# Designing a minibinder for a DUF3299 protein

The target is a DUF3299 domain-containing protein from Rhodobacterales.

Target sequence: MTSSLASPAFTRRRMLTLGSALALAPRVALAQSPRTIAWRDLIPEGVDYPEVVADGEIDVEADTWKPVWDENALQLNTRLEGELIRMPGFIIPLETRAGGITEFILAPFVGACIHVPPPPPNQLVYIKTDKPLQGTGLWTAIWVTGQLEISASSTELAEIGYRMTSPEIEIYEL

Starting binder: MSVEEVEKINKEFMKLFKRFKKIFKKLGDFPKEAIEEYFELMREFDEVEKKYGVSFKKILKEVQEIEKALQ

Co-folded model of the target and the binder:
Amino acid sequence: MTSSLASPAFTRRRMLTLGSALALAPRVALAQSPRTIAWRDLIPEGVDYPEVVADGEIDVEADTWKPVWDENALQLNTRLEGELIRMPGFIIPLETRAGGITEFILAPFVGACIHVPPPPPNQLVYIKTDKPLQGTGLWTAIWVTGQLEISASSTELAEIGYRMTSPEIEIYEL
Amino acid sequence: MSVEEVEKINKEFMKLFKRFKKIFKKLGDFPKEAIEEYFELMREFDEVEKKYGVSFKKILKEVQEIEKALQ
């Protein structure tokens, strides 16, 4: 009574459970919830918000302004590298194709290319998307959700410290 | 454009730019009041540009050239 019923059923269940659990575990990791962050979170703890220390380089023909920031502008929050995050911002278009915007800068305010200099590098996110963005403009705020990467890049408009590829995008209601 | 005109126009723009620098770090929290002040400030920049027929960037570039010439 004790030897035949307990041993076979218990052994089979353990073997099948172990194999099935190992096969499924990697897929469940996709369910990580996005962390909602603010633009301040892109600046490391204990680092002050960057300040302009000189007017820098102005190109009237190109309509660009690259100020000289203090050292805080180059400080990137390494704790966020590779994290799935959600954050709000405005769109500064860089590349538009027939179907809409495919590359843009996400910024904490609009008008960076009009009257005032763009935000510092740690307050900009370069975004490239496989699905062209339609029906949006400079005055439209959006939510982006995706994997944040530390990646320095330079565009005609600004220096950028962060990147996000093919995020999910939603309209942000102000 | 004379040096005196450049300096006069720059004073008006710099008043607006000082206000921008005060609210600039608050904009990242998307507070309604700071965003509204920012949009008002952008309209005031437009008004100064329209009044003198010159952009802020152009005036700043002229100031840089004047300062370089005096060195």

All structures and binding outcomes here are computed predictions, not experimental measurements.

## Facing the target's Phe109 and Val116

Problem: What happens when the binder takes Leu27 to Val, Tyr38 to Trp, Lys61 to Glu and Gln64 to Glu?

Solution: Computed binding goes down, so the starting design remains the template. Val27, Trp38 and Glu61 keep their predecessors' contacts, and Trp38 adds the target's Val116. However, Glu64 loses the hydrogen bond to the target's Gly56 backbone, and both new glutamates may be unwelcome near an acidic target loop.

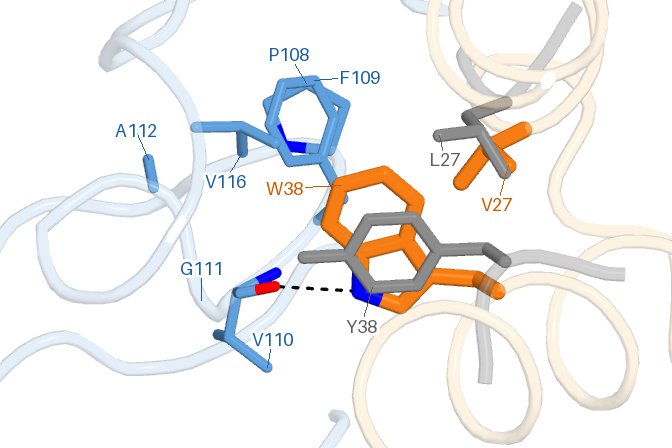
Tyr38 to Trp and Leu27 to Val near the target's Phe109, Val110 and Val116, with old side chains gray, new ones orange and target residues blue. Each close-up shows one of several predicted models, with close polar atoms joined by dashes; a bond that most other predictions lack is treated as absent in the text.

Problem: How does a mutant with Phe17 to His, Phe24 to Met, Leu27 to Asn and Lys57 to Glu fare?

Solution: The predicted effect is strongly negative. The binder shifts, and Asn27 leaves the target's Phe109. Lys57 had a salt bridge to the target's Asp63 and hydrogen bonds to its Cys113 and Ile114 backbone. Glutamate keeps none of these, a likely contributor.

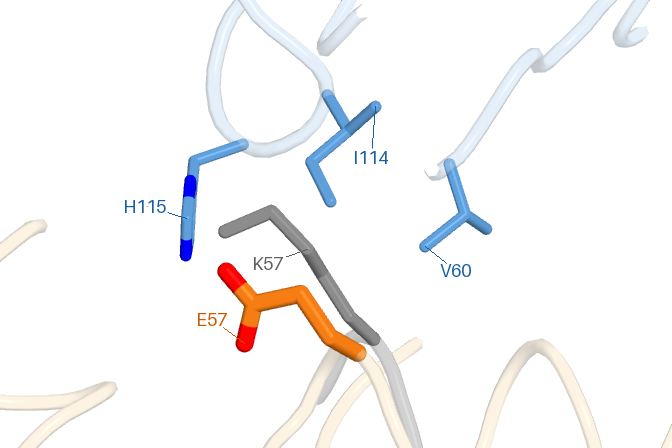
Lys57 to Glu near the target's Val60, Ile114 and His115, with the old binder overlaid on the new pose.

Problem: What does Phe17 to Tyr do alone, in helix 1?

Solution: It is expected to enhance affinity, and this mutant becomes the template. The ring still lies against the target's Trp65 and Pro117 but leaves Val116. The added hydroxyl shows no hydrogen bond, so the contacts leave the gain unexplained.

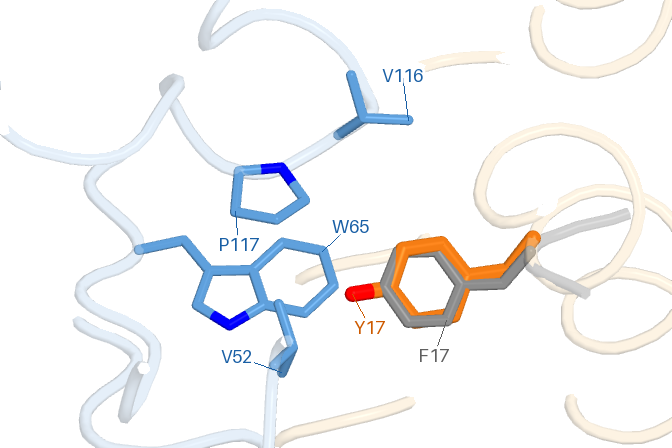
Phe17 to Tyr beside the target's Trp65, Val116 and Pro117.

Problem: Does Val6 to Ile, earlier in that helix, matter?

Solution: Computed binding holds steady, and the template stays. Neither side chain makes lasting contact with the target.

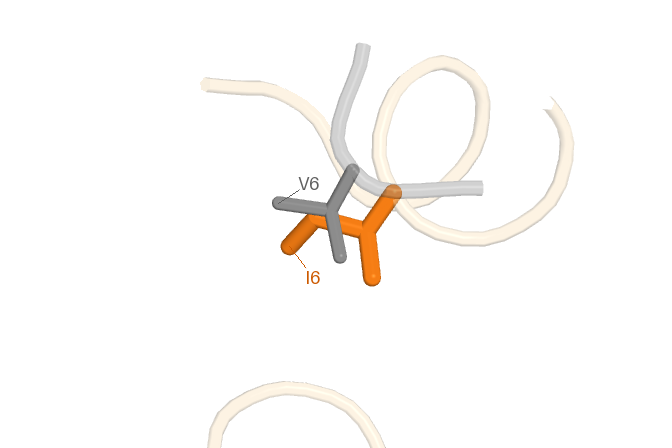
Val6 to Ile, with no target residue close enough to draw.

## Around the target's Trp65 and Tyr49

Problem: What follows from Leu60 to Met in helix 3?

Solution: The predicted effect is neutral, so Leu60 stays. Methionine keeps the packing on the target's Ile58 and Trp65 and reaches Asp55, but has no charge to pair with it.

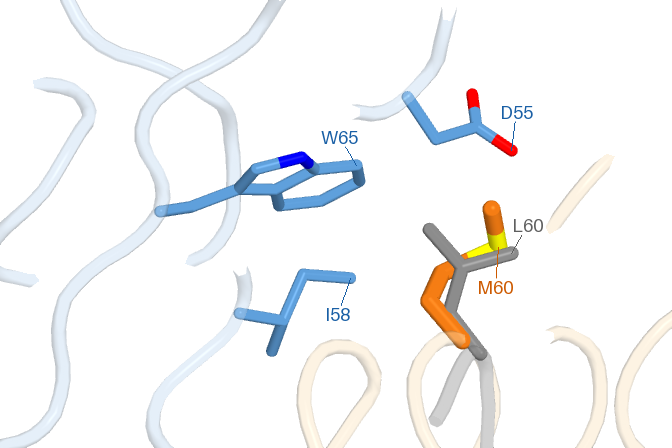
Leu60 to Met beside the target's Asp55, Ile58 and Trp65.

Problem: What about Tyr17 to Phe, Gly28 to Asn, Phe39 to Asn and Lys58 to Leu?

Solution: This set is expected to reduce affinity and is dropped. Asn28 gains contact with the target's Trp39, Arg40 and Tyr49, and Leu58 keeps its Val60 contact. But Asn39 only grazes the target's Val110, which Phe39 covered. That lost hydrophobic packing may contribute, as may undoing Tyr17.

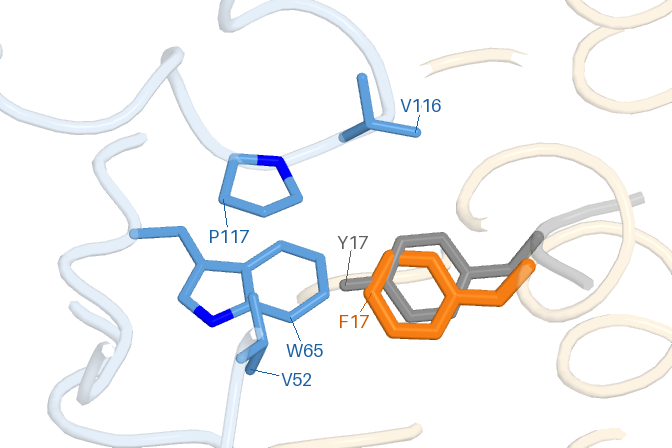
Tyr17 to Phe near the target's Trp65, Val116 and Pro117.

Problem: How do Glu7 to Phe, Phe24 to Glu, Ala34 to Val and Leu60 to Lys act together?

Solution: They are predicted to stabilize the complex, and all enter the template. Lys60 still packs on the target's Trp65 and forms a salt bridge with Asp55, a plausible but unisolated source of the gain. Position 24 trades the target's Trp69 for Tyr49, while positions 7 and 34 make no steady contact.

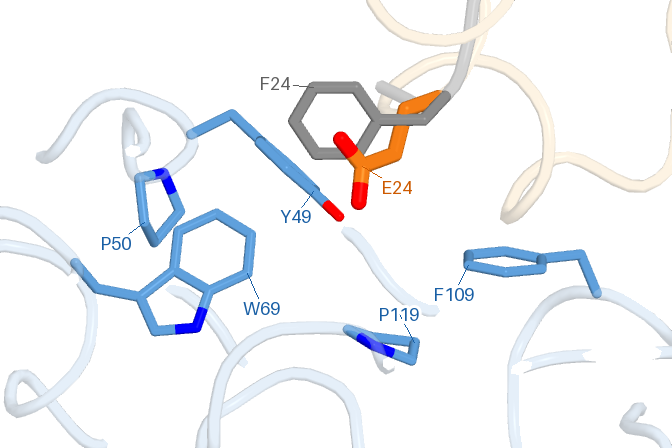
Phe24 to Glu near the target's Tyr49, Trp69 and Phe109.

## The binder's first loop and the helices around it

Problem: What results from Glu24 to Tyr, Phe30 to Ser, Lys57 to Ile and Lys58 to Val?

Solution: Computed binding falls, and the template is retained. Tyr24 adds a hydrogen bond to the target's Pro50 backbone, and Val58 still touches its Val60. However, little Ser30 abandons the target patch around Pro88, Phe90 and Pro108, and nonpolar Ile57 cannot make lysine's salt bridge or hydrogen bonds. Either loss could be responsible.

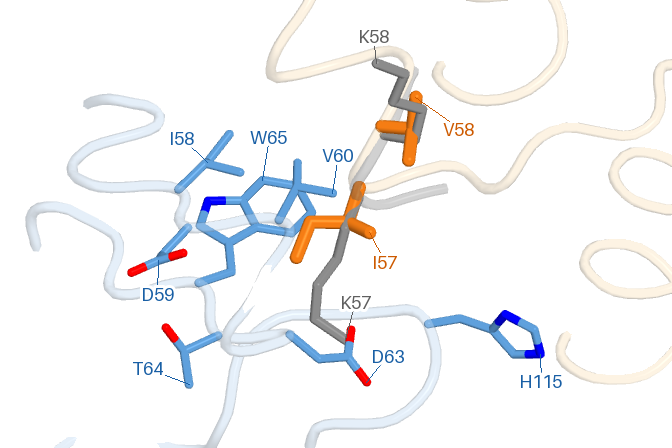
Lys57 to Ile and Lys58 to Val near the target's Ile58, Val60, Asp63 and Thr64.

Problem: Does reversing a charge late in helix 3, Glu67 to Lys, have an effect?

Solution: Predicted affinity is essentially unchanged, so Glu67 stays. Neither residue engages the target.

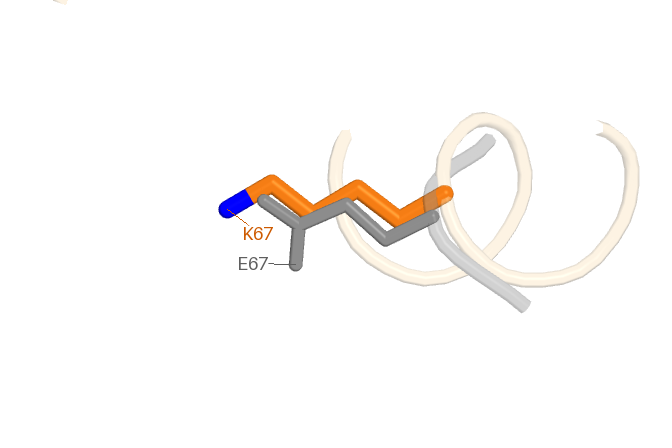
Glu67 to Lys, with no target residue within drawing range.

Problem: How does the template respond to Tyr17 to Phe, Lys21 to Arg, Lys58 to Val and Lys61 to Arg?

Solution: Computed binding stays about level, and none is adopted. Phe17 adds the target's Trp65, Arg21 settles against its Val52, and positions 58 and 61 keep their partners. These gains might offset giving up tyrosine, or its advantage may depend on context.

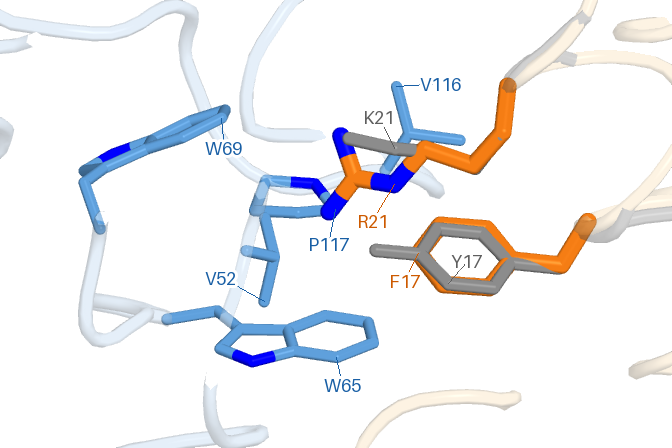
Tyr17 to Phe and Lys21 to Arg near the target's Val52, Trp65 and Val116.

Problem: What comes of Glu24 to Met, Leu27 to Val, Phe30 to Val and Lys57 to Leu?

Solution: They are predicted to destabilize the complex greatly and are discarded. Met24 reaches the target's Phe109 as Val27 leaves it, and Val30 retains only Pro88 and Phe90 of its target patch. Leu57 packs against the target but loses lysine's polar bonds, suggesting again that hydrophobic contact is no substitute there.

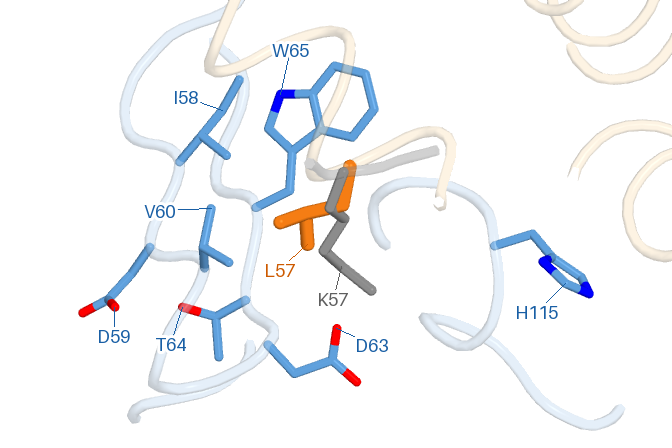
Lys57 to Leu near the target's Ile58, Val60, Asp63 and Thr64.

Problem: What does Ala69 to Leu do near the binder's C-terminus?

Solution: The predicted effect is negligible, and Ala69 remains. Even the larger side chain finds no steady target partner.

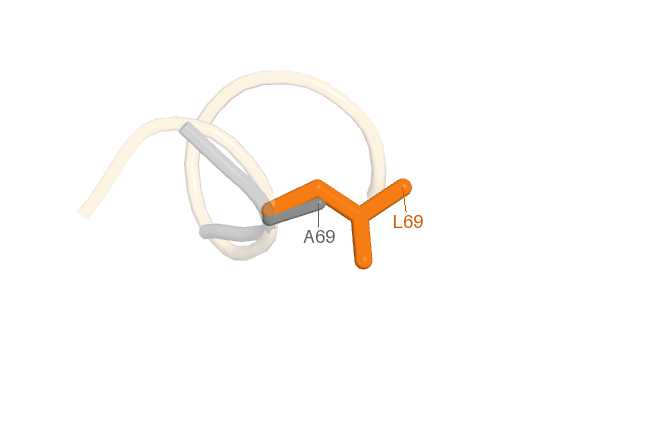
Ala69 to Leu, with no target residue near enough to show.

## The target's Asp63 and Trp39 regions

Problem: What happens with Tyr17 to Val, Lys57 to His, Lys60 to Asp and Gln64 to Trp?

Solution: Computed binding drops sharply, so the template stands. The binder shifts, the salt bridges to the target's Asp55 and Asp63 vanish, and Asp60 lands near Asp63, where like charges probably repel. Val17 leaves the target's Val116 and Pro117, and Trp64 loses the bond to its Gly56. New hydrogen bonds from His57 and Asp60 apparently cannot compensate.

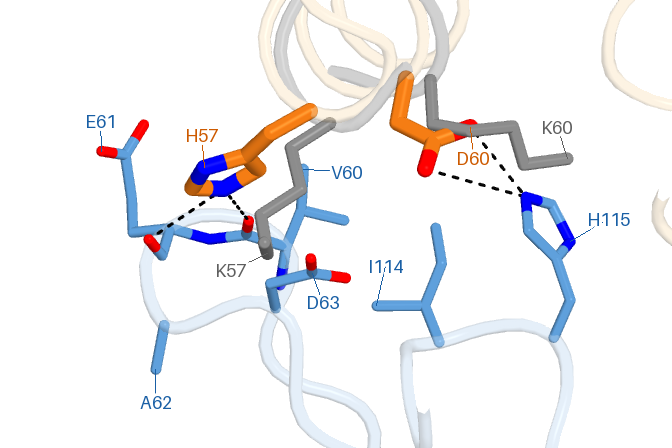
Lys57 to His and Lys60 to Asp near the target's Val60, Asp63 and His115, with the old binder overlaid on the new pose.

Problem: Does Lys32 to Arg in helix 2 make a difference?

Solution: Expected affinity hardly moves, so Lys32 is kept. The charge is conserved, and neither residue holds a target contact.

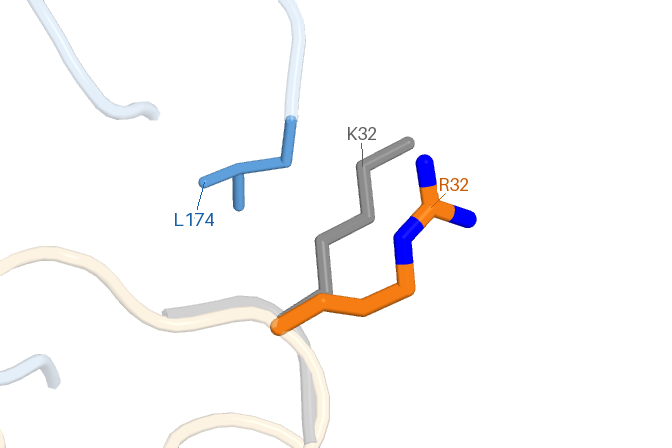
Lys32 to Arg near the target's Leu174.

Problem: How do Val3 to Ile, Phe30 to Tyr, Pro31 to Asp and Val54 to Ile fare?

Solution: The predicted effect is positive, and all are carried forward. Tyr30 keeps the target's Pro88, Phe90 and Pro108, gives up Gly89, Tyr172 and Leu174, and hydrogen-bonds to Trp39 and the Pro108 backbone. A hydroxyl on an already packed ring is a plausible cause. The other replacements make no steady target contact, though they could act through the fold.

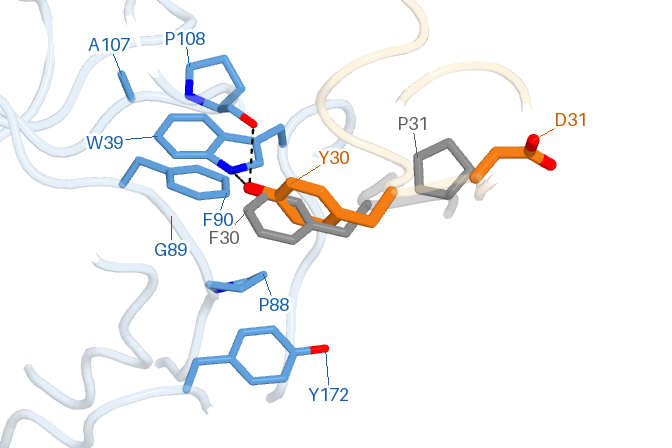
Phe30 to Tyr and Pro31 to Asp near the target's Trp39, Pro88, Phe90 and Pro108.

## What the target wants

This last mutant is the best overall, with a confidently modelled interface and far better predicted binding than the start.

Final binder: MSIEEVFKINKEFMKLYKRFKKIEKKLGDYDKEVIEEYFELMREFDEVEKKYGISFKKIKKEVQEIEKALQ

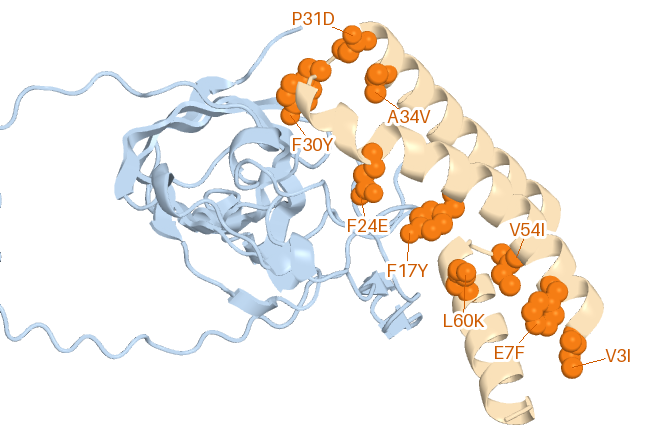
The final complex, with the target pale blue, the binder pale orange and side chains that differ from the start as orange spheres.

The predictions favor tyrosine at binder position 17, against the target's Val116 and Pro117, and at position 30, where it both packs and hydrogen-bonds around the target's Trp39 and Pro108. The binder's Phe20, Leu27, Tyr38, Phe39 and Phe45 cover the target's hydrophobic Phe109, Val110 and Val116. Binder residues Asp46 and Glu49 hydrogen-bond to the target's His115, and Gln64 to its Gly56, although several of these positions were never varied.

On helix 3, the predictions favor lysines at 57 and 60, paired with the target's Asp63 and Asp55. They disfavor mutants that replace Lys57, bring acids to this face, or shrink the rings at binder positions 17, 30 or 39, though those replacements always came in groups. Single replacements away from the interface make little predicted difference.